# Nanobody swaps against ribosomal protein L7AE

The target is the large-subunit ribosomal protein L7AE from Bacillales.

Target sequence: MDKVHQMLGMAMRAGKVVSGEEQVVSAIRSGAASLVFLSDDAASNARKKITDKCTHYRVPLVTVGSREALGRAIGKPERVTVAVTDPGFADAMRKWCE

Starting nanobody, numbered sequentially along the chain: QVQLVESGGGLVQAGGSLRLSCAASGFTISKLIAYWYRQAPGKEREWVAAIYGEKGTIEYADSVKGRFTISRDNAKNTVYLQMNSLKPEDTAVYYCYVQGFRIYWGQGTQVTVSA

The two are predicted to dock like this:
């Protein structure tokens, strides 16, 4: 499991992750999302919605592998998108994973 | 130092072509999301094209489909926008935008399409 997935697991255990399209969009709009992840296999409508929101609200966005790998990192079956809701974790991920 | 530098803008007659370049230095662009945006006078910035991640999935705005082509040369750490069949409505400042753990904007390059 790569550094991104490892750090997401840590953030999830600390209660600093929301997942799923609606919850991630809500976190972006409210300013709660510090860093967003999008799976490489996201469907075009989900990809466009998430990227449009991230660029509009100036939230960093990283593409990662499959929805299965992303879900597994946070203890879910699969997830197309995940948001880290803590600036400290987001900064640590930048430093460790960038 | 970290930079995005756009180039290739200019004046062209309707029906003509231009190729824009966006060269990244100080970071690697190949696994990031790269976009072209444009802003015409008096309008909000509008998305034009994107190339996503290492896989390189490509999407275009409906207004430019079939006329514009986004591409990426990982060896040169550069993203391109080939613009064909240009129309006066394409007149705008074109911006390169790159997104990952950090957000990078270029300074913009002017494209002017005369009737």
């Amino acid at each position: 499991m790569d550094k991104v997935h490892q750090m997401l697991g840590m953030a999830m255990r600390a209660g600093k992750v929301v997942s799923g399209e609606e919850q991630v969009v809500s976190a972006i709009r409210s300013g709660a999302a510090s860093l967003v992840f999008l799976s490489d296999d996201a469907a075009s409508n989900a990809r466009k919605k998430i990227t449009d929101k991230c660029t509009h609200y100036r939230v960093p966005l990283v593409t990662v592998g499959s929805r299965e790998a992303l879900g597994r990192a946070i203890g879910k079956p699969e997830r197309v998108t995940v948001a880290v809701t803590d600036p400290g974790f987001a900064d640590a991920m930048r430093k460790w994973c960038e | 130092q970290v930079q995005l530098v756009e180039s290739g803008g200019g004046l062209v007659q309707a029906g003509g072509s231009l190729r824009l370049s966006c060269a990244a230095s100080g970071f690697t662009i190949s696994k990031l999301i790269a976009y072209w945006y444009r802003q015409a006078p008096g309008k909000e910035r509008e998305w034009v094209a994107a190339i996503y991640g290492e896989k390189g999935t490509i999407e275009y705005a409906d207004s430019v489909k079939g006329r514009f082509t986004i591409s990426r040369d990982n060896a040169k750490n550069t993203v391109y926008l080939q613009m064909n069949s240009l129309k006066p409505e394409d007149t705008a400042v074109y911006y390169c935008y790159v997104q990952g753990f950090r957000i990078y904007w270029g300074q913009g390059t002017q494209v002017t399409v005369s009737a």

All structures and binding effects described here are computed predictions, not measurements.

Trial 1. How does the binder swap Y97I compare with the starting design, the first reference? Result: Predicted affinity falls sharply. The tyrosine in CDR3 rests against target T55, which the shorter isoleucine only grazes. Binder Y35 and Y52 gain hydrogen bonds, but binder F101 loses target F37, M93 and E98, so the ring may help seat the wider loop.

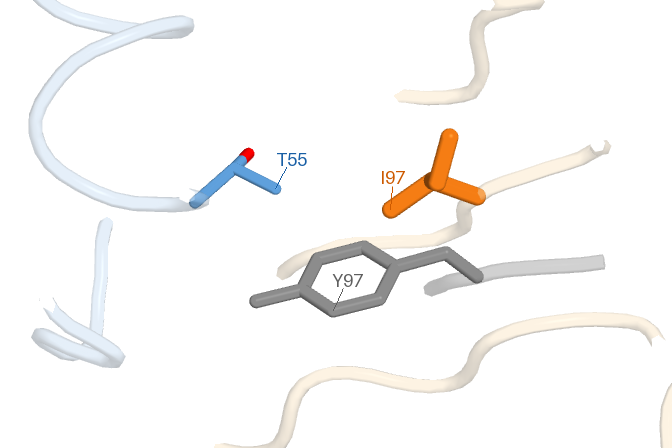
Binder Y97I near target T55, with the old side chain gray, the new one orange and the target blue. Throughout, dashed lines are the polar contacts of just the one model drawn; the discussion ignores those that don't recur across predictions.

Trial 2. What happens when Y35F is paired with R102W? Result: The pair is strongly disfavored by the calculation, and no reliable complex emerges. In the reference, binder Y35 lies against target T51, and binder R102 forms a salt bridge with target E98. Tryptophan cannot supply that charge, although either swap could be responsible.

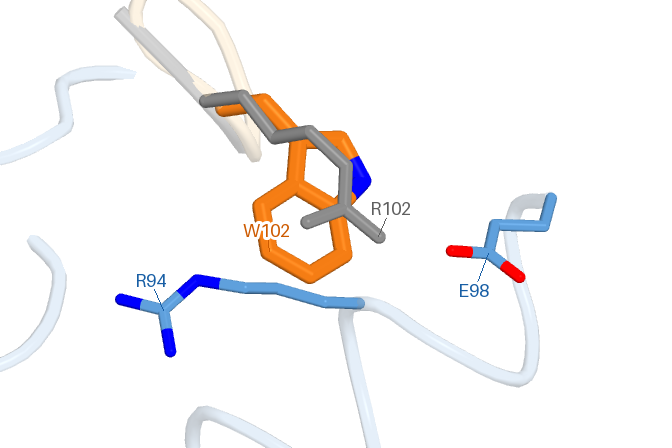
Binder R102W beside target R94 and E98.

Trial 3. How do Y97R and R102K fare together? Result: They come out far behind in the prediction, with the binder's placement uncertain. One puts a flexible, charged group where a ring meets target T55, and the other shortens the partner of target E98. This trial cannot separate their effects.

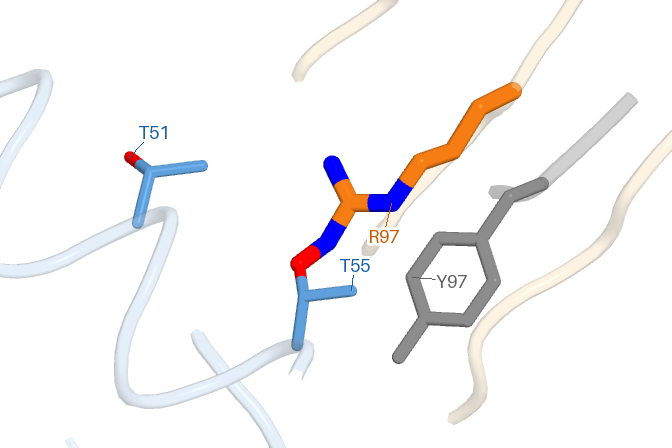
Binder Y97R with target T51 and T55.

Trial 4. What does G53Q do in CDR2? Result: It is predicted to weaken binding greatly. Glycine scarcely reaches target T63, whereas glutamine packs against it and hydrogen-bonds to both its side chain and backbone. Binder F101 loses target E98, but the contacts do not readily explain so large a setback.

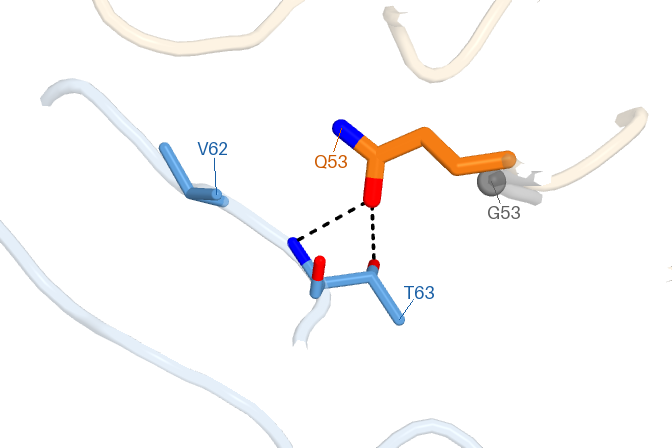
Binder G53Q next to target V62 and T63.

Trial 5. What follows from combining F101V and R102Q? Result: Predicted affinity drops steeply, and the complex has no dependable geometry. Binder F101 normally nestles among target L35, F37, V62, M93, R94, C97 and E98. Valine is probably too small for this largely hydrophobic patch, and neutral glutamine cannot keep the salt bridge to target E98. Either loss may matter.

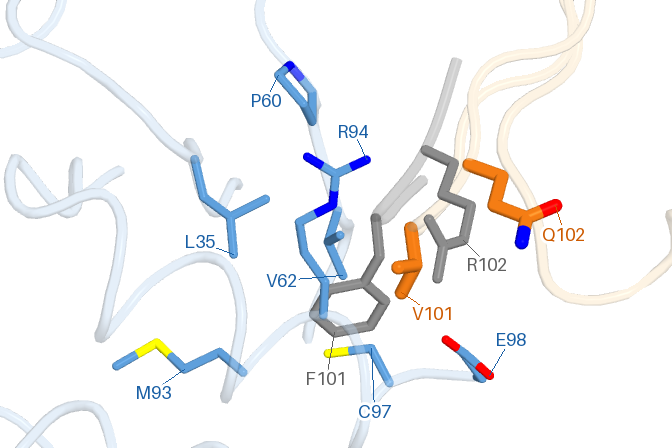
Binder F101V and R102Q among target L35, V62, M93, R94, C97 and E98.

Trial 6. Where does I33L with T57A land? Result: The calculation heavily disfavors it and finds no convincing arrangement. In the reference, binder I33 touches target strand residues L61 and T63, while binder T57 only brushes target R47. Leucine's different branching may fit the strand poorly, but a role for T57A cannot be excluded.

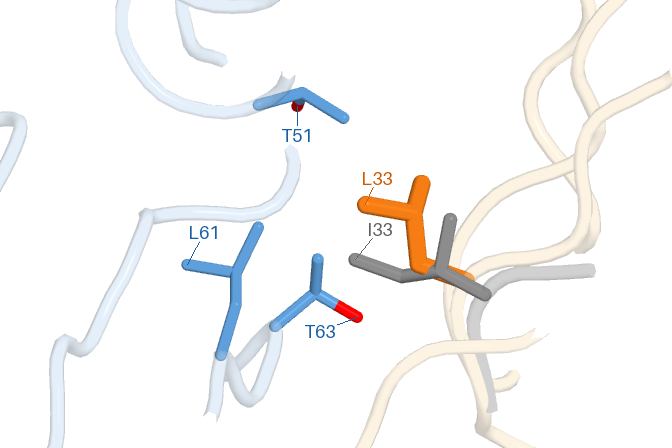
Binder I33L near target T51, L61 and T63.

Trial 7. What does R102K do alone? Result: It comes out far behind in the prediction, without a trustworthy placement. Lysine keeps the positive charge, so charge alone seems insufficient. Arginine's longer reach and its flat, hydrogen-bonding guanidinium group may suit target E98 better. This swap could also account for trial 3, leaving the effect of Y97R unknown.

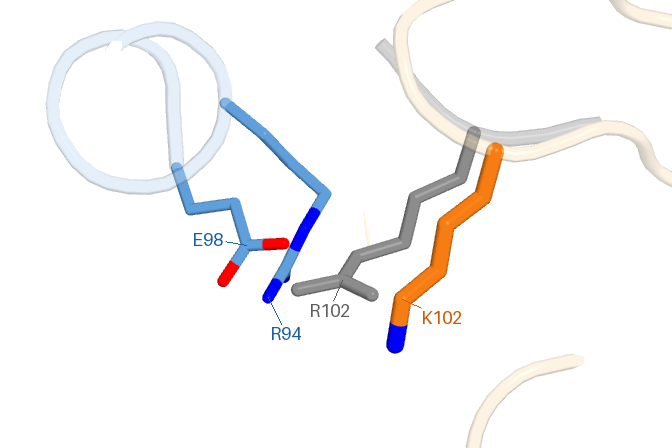
Binder R102K alongside target R94 and E98.

Trial 8. How does the design respond to Y35W? Result: Binding is predicted to weaken substantially. The tyrosine sits against T51 on a target helix, and the variant gives no reliable structure to compare. A plausible inference is that the larger indole ring has too little room there.

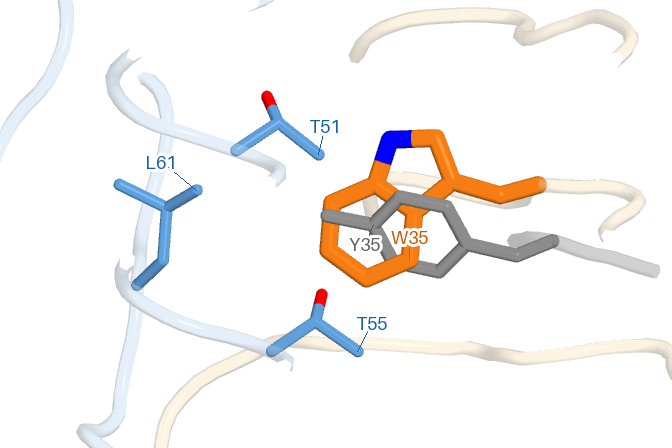
Binder Y35W with target T51, T55 and L61.

Trial 9. What is the effect of Y52D in CDR2? Result: Predicted affinity falls a long way, and the binding mode is unresolved. Tyrosine lays a broad surface against target R47 and T51. Aspartate could in principle attract that arginine, but it is probably too short and polar to replace the ring's packing.

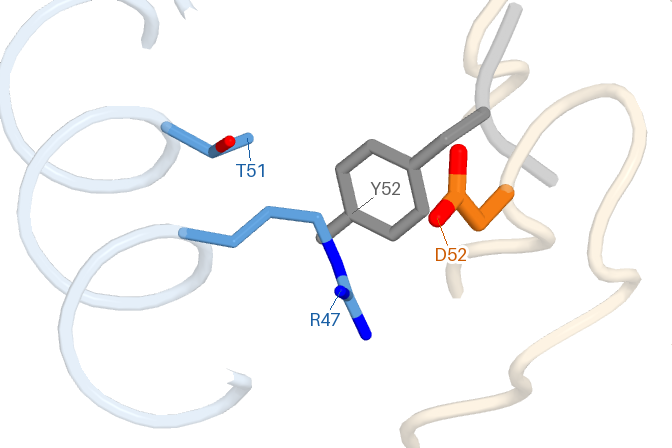
Binder Y52D beside target R47 and T51.

Trial 10. How does Q99T fare in CDR3? Result: It is favored by the calculation and becomes the reference. Glutamine hydrogen-bonds to the backbone of target V59, in a loop. Threonine bonds instead to the backbone of target L61, in a strand, and still packs against that residue. Its compact shape may let the surfaces fit more closely: binder I33 now reaches target V62, and binder Y52 hydrogen-bonds to target T51. The gain comes despite binder R45 approaching the similarly charged target R58.

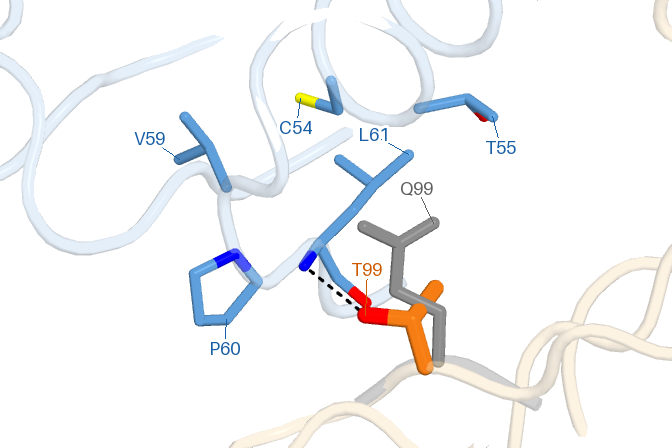
Binder Q99T among target C54, T55, V59, P60 and L61.

Trial 11. With Q99T carried forward, what do G100I and I103V do? Result: They are predicted to weaken binding severely, leaving no credible complex. Binder G100 makes a backbone-to-backbone hydrogen bond with target L61, a close approach that a branched side chain could obstruct. Valine also trims binder I103, which covers target R58, V59 and P60. Neither swap is isolated here.

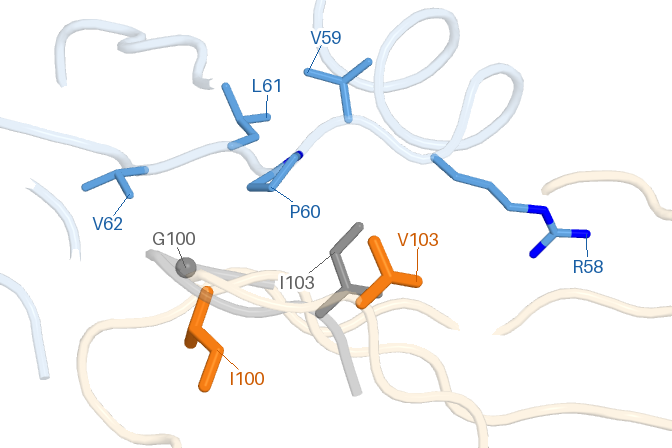
Binder G100I and I103V along target R58, V59, P60, L61 and V62.

Trial 12. What comes of I33K in CDR1? Result: The swap is strongly disfavored by the calculation, which cannot place the binder with confidence. Isoleucine lies across target L61, V62 and T63. Lysine would probably bring a charge into this snug contact with no acidic partner to offset the loss of surrounding water.

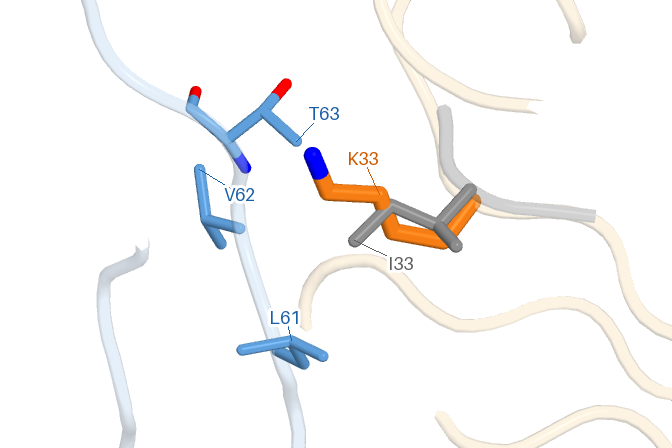
Binder I33K, laid onto the earlier design's pose, near target L61, V62 and T63.

Trial 13. How does T99L combined with I103Q compare? Result: The pair comes out far behind in the prediction, and the binder shifts. Leucine touches target T51 and L61 but has no hydroxyl to bond to the L61 backbone. Glutamine bonds to the backbone of target C54 and keeps R58, yet gives up V59 and P60. New hydrogen bonds from binder Y35 and Y97 apparently do not compensate, and the two swaps' shares are unknown.

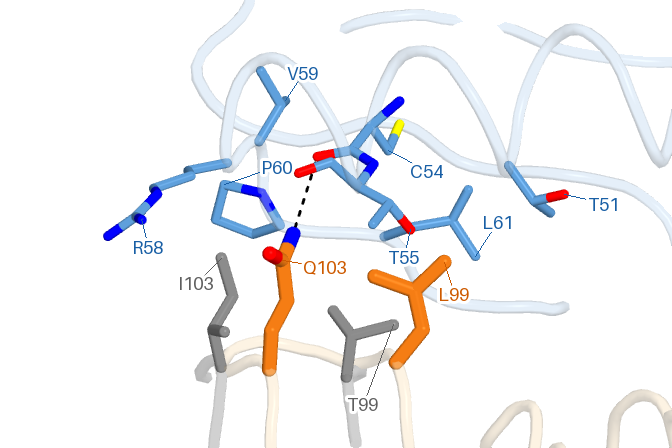
Binder I103Q and T99L with target T51, C54, R58, V59, P60 and L61.

Trial 14. What does F101W change? Result: Predicted affinity falls, though less drastically than in the preceding trial. Tryptophan keeps phenylalanine's partners, reaches target V4 and bonds through its backbone to target R94. Binder K55 also gains a salt bridge with target D40. However, binder I33 loses target V62 and binder Y52 loses target T63, suggesting that the bigger ring is accommodated at the expense of packing along the strand.

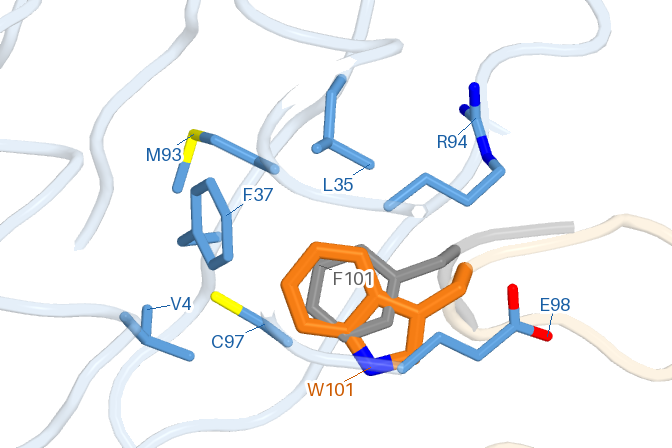
Binder F101W among target V4, L35, F37, M93, R94, C97 and E98.

Trial 15. What happens with T99P? Result: A large loss of affinity is predicted, with no settled binding geometry. Proline has neither a hydroxyl nor a backbone NH to donate to the backbone of target L61. Its rigid ring may also distort CDR3 just where binder G100 meets the same residue.

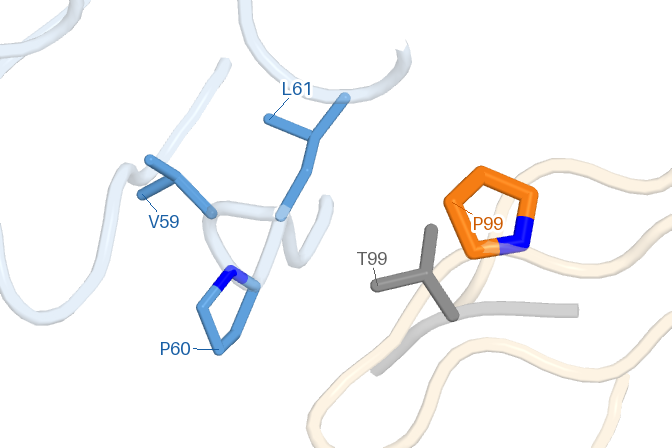
Binder T99P next to target V59, P60 and L61.

Trial 16. How do Y35S and Y104W perform together? Result: They come out ahead in the prediction and join Q99T in the reference. Binder Y35 presses on target T51 and T55, whereas serine only skims T51. Binder Y104 hardly meets target E98, and tryptophan has no consistent target contact. The potentially repulsive approach of binder R45 to target R58 disappears, as does the contact of binder I33 with target V62. Relief of crowding or better loop support is possible, but the contacts establish neither the cause nor which swap helps.

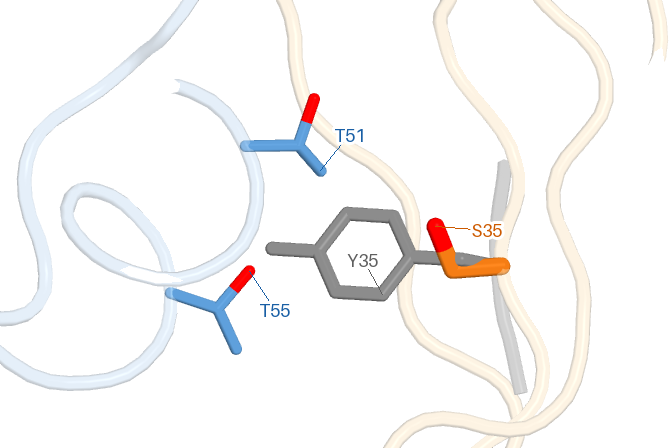
Binder Y35S beside target T51 and T55.

Trial 17. What does E59A do to this reference? Result: It is predicted to weaken binding greatly. Binder E59 hydrogen-bonds to target S44 and forms salt bridges with target R47 and K48. Without the carboxylate the binder moves, the alanine ends up against target W96, and binder Y52 and F101 lose some packing. The acid appears to orient the nanobody on this basic helix.

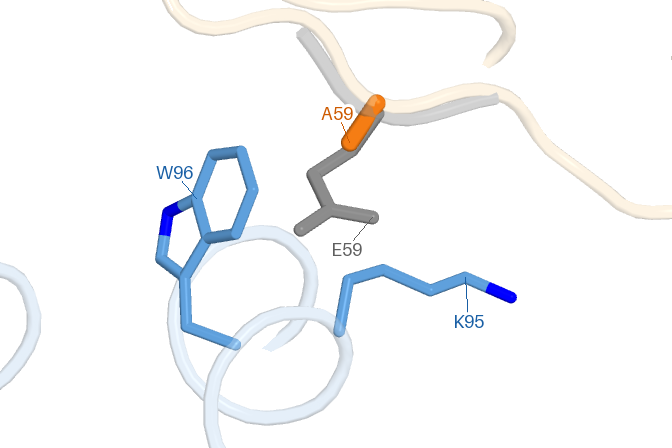
Binder E59A, with the old binder laid onto the new pose, near target K95 and W96.

Trial 18. What is the outcome of R102Y with I103V? Result: The calculation disfavors the pair by a wide margin. Tyrosine avoids arginine's charge repulsion with target R94, but trades the salt bridge to target E98 for a hydrogen bond. Valine holds only target P60, losing R58 and V59. Either change could outweigh the bond gained between the backbone of binder F101 and target R94.

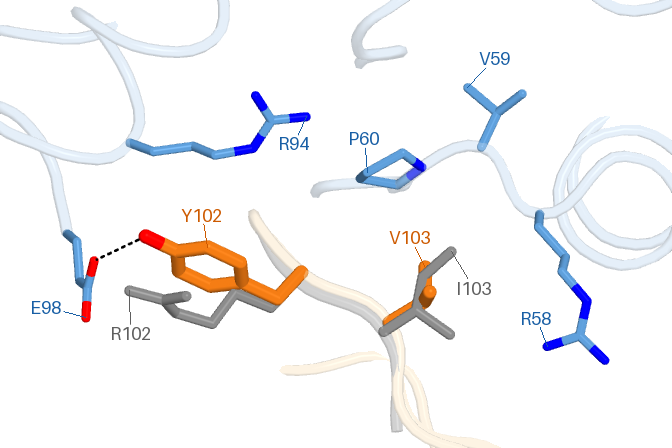
Binder R102Y and I103V with target R58, V59, P60, R94 and E98.

Trial 19. Where do Y52D and R102I leave the design? Result: It comes out far behind in the prediction, and its position on the target is unclear. The swaps remove a ring that touches target L38, R47 and T51, its hydrogen bond to T51, and the charge that pairs with target E98. Y52D alone is enough for a similar outcome in trial 9, so the cost of R102I is uncertain.

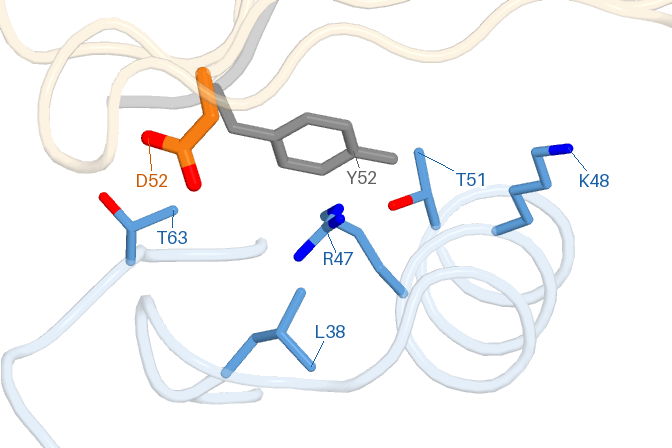
Binder Y52D, laid onto the earlier design's pose, near target L38, R47, K48, T51 and T63.

The best design overall is the reference from trial 16, carrying Y35S, Q99T and Y104W. It comes out far ahead of the start in the prediction, and its interface is modelled with confidence.

Final sequence: QVQLVESGGGLVQAGGSLRLSCAASGFTISKLIASWYRQAPGKEREWVAAIYGEKGTIEYADSVKGRFTISRDNAKNTVYLQMNSLKPEDTAVYYCYVTGFRIWWGQGTQVTVSA

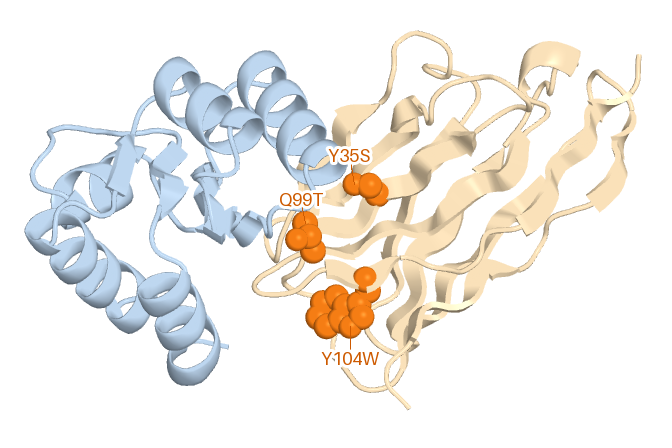
The whole final complex, with the target pale blue, the binder pale orange and the side chains that differ from the start as orange spheres.

Against this target, the predictions favor a CDR3 that lies close to the strand around target L61, with a compact hydrogen-bond donor, threonine, at binder position 99 and glycine retained at 100. Binder F101 fills the neighboring hydrophobic patch and is preferred to tryptophan. Binder R102 pairs with target E98 and is preferred even to lysine. Binder I103 covers the target loop from R58 to P60, although positions 100 and 103 are changed only in paired swaps.

Along the target helix from S44 to T55, the predictions favor an acid at binder position 59 and tyrosines at 52 and 97, supported by the untested framework residues Y37 and W47. Hydrophobic isoleucine at binder position 33 suits target L61. Serine at binder position 35 and tryptophan at 104 are favored as a pair.

The calculation disfavors extra bulk at binder positions 35, 53 and 101, lysine at 33, aspartate at 52, isoleucine at 97, proline at 99 and loss of the acid at 59. Added contacts alone are a poor guide, since several swaps gain hydrogen bonds while predicted affinity falls.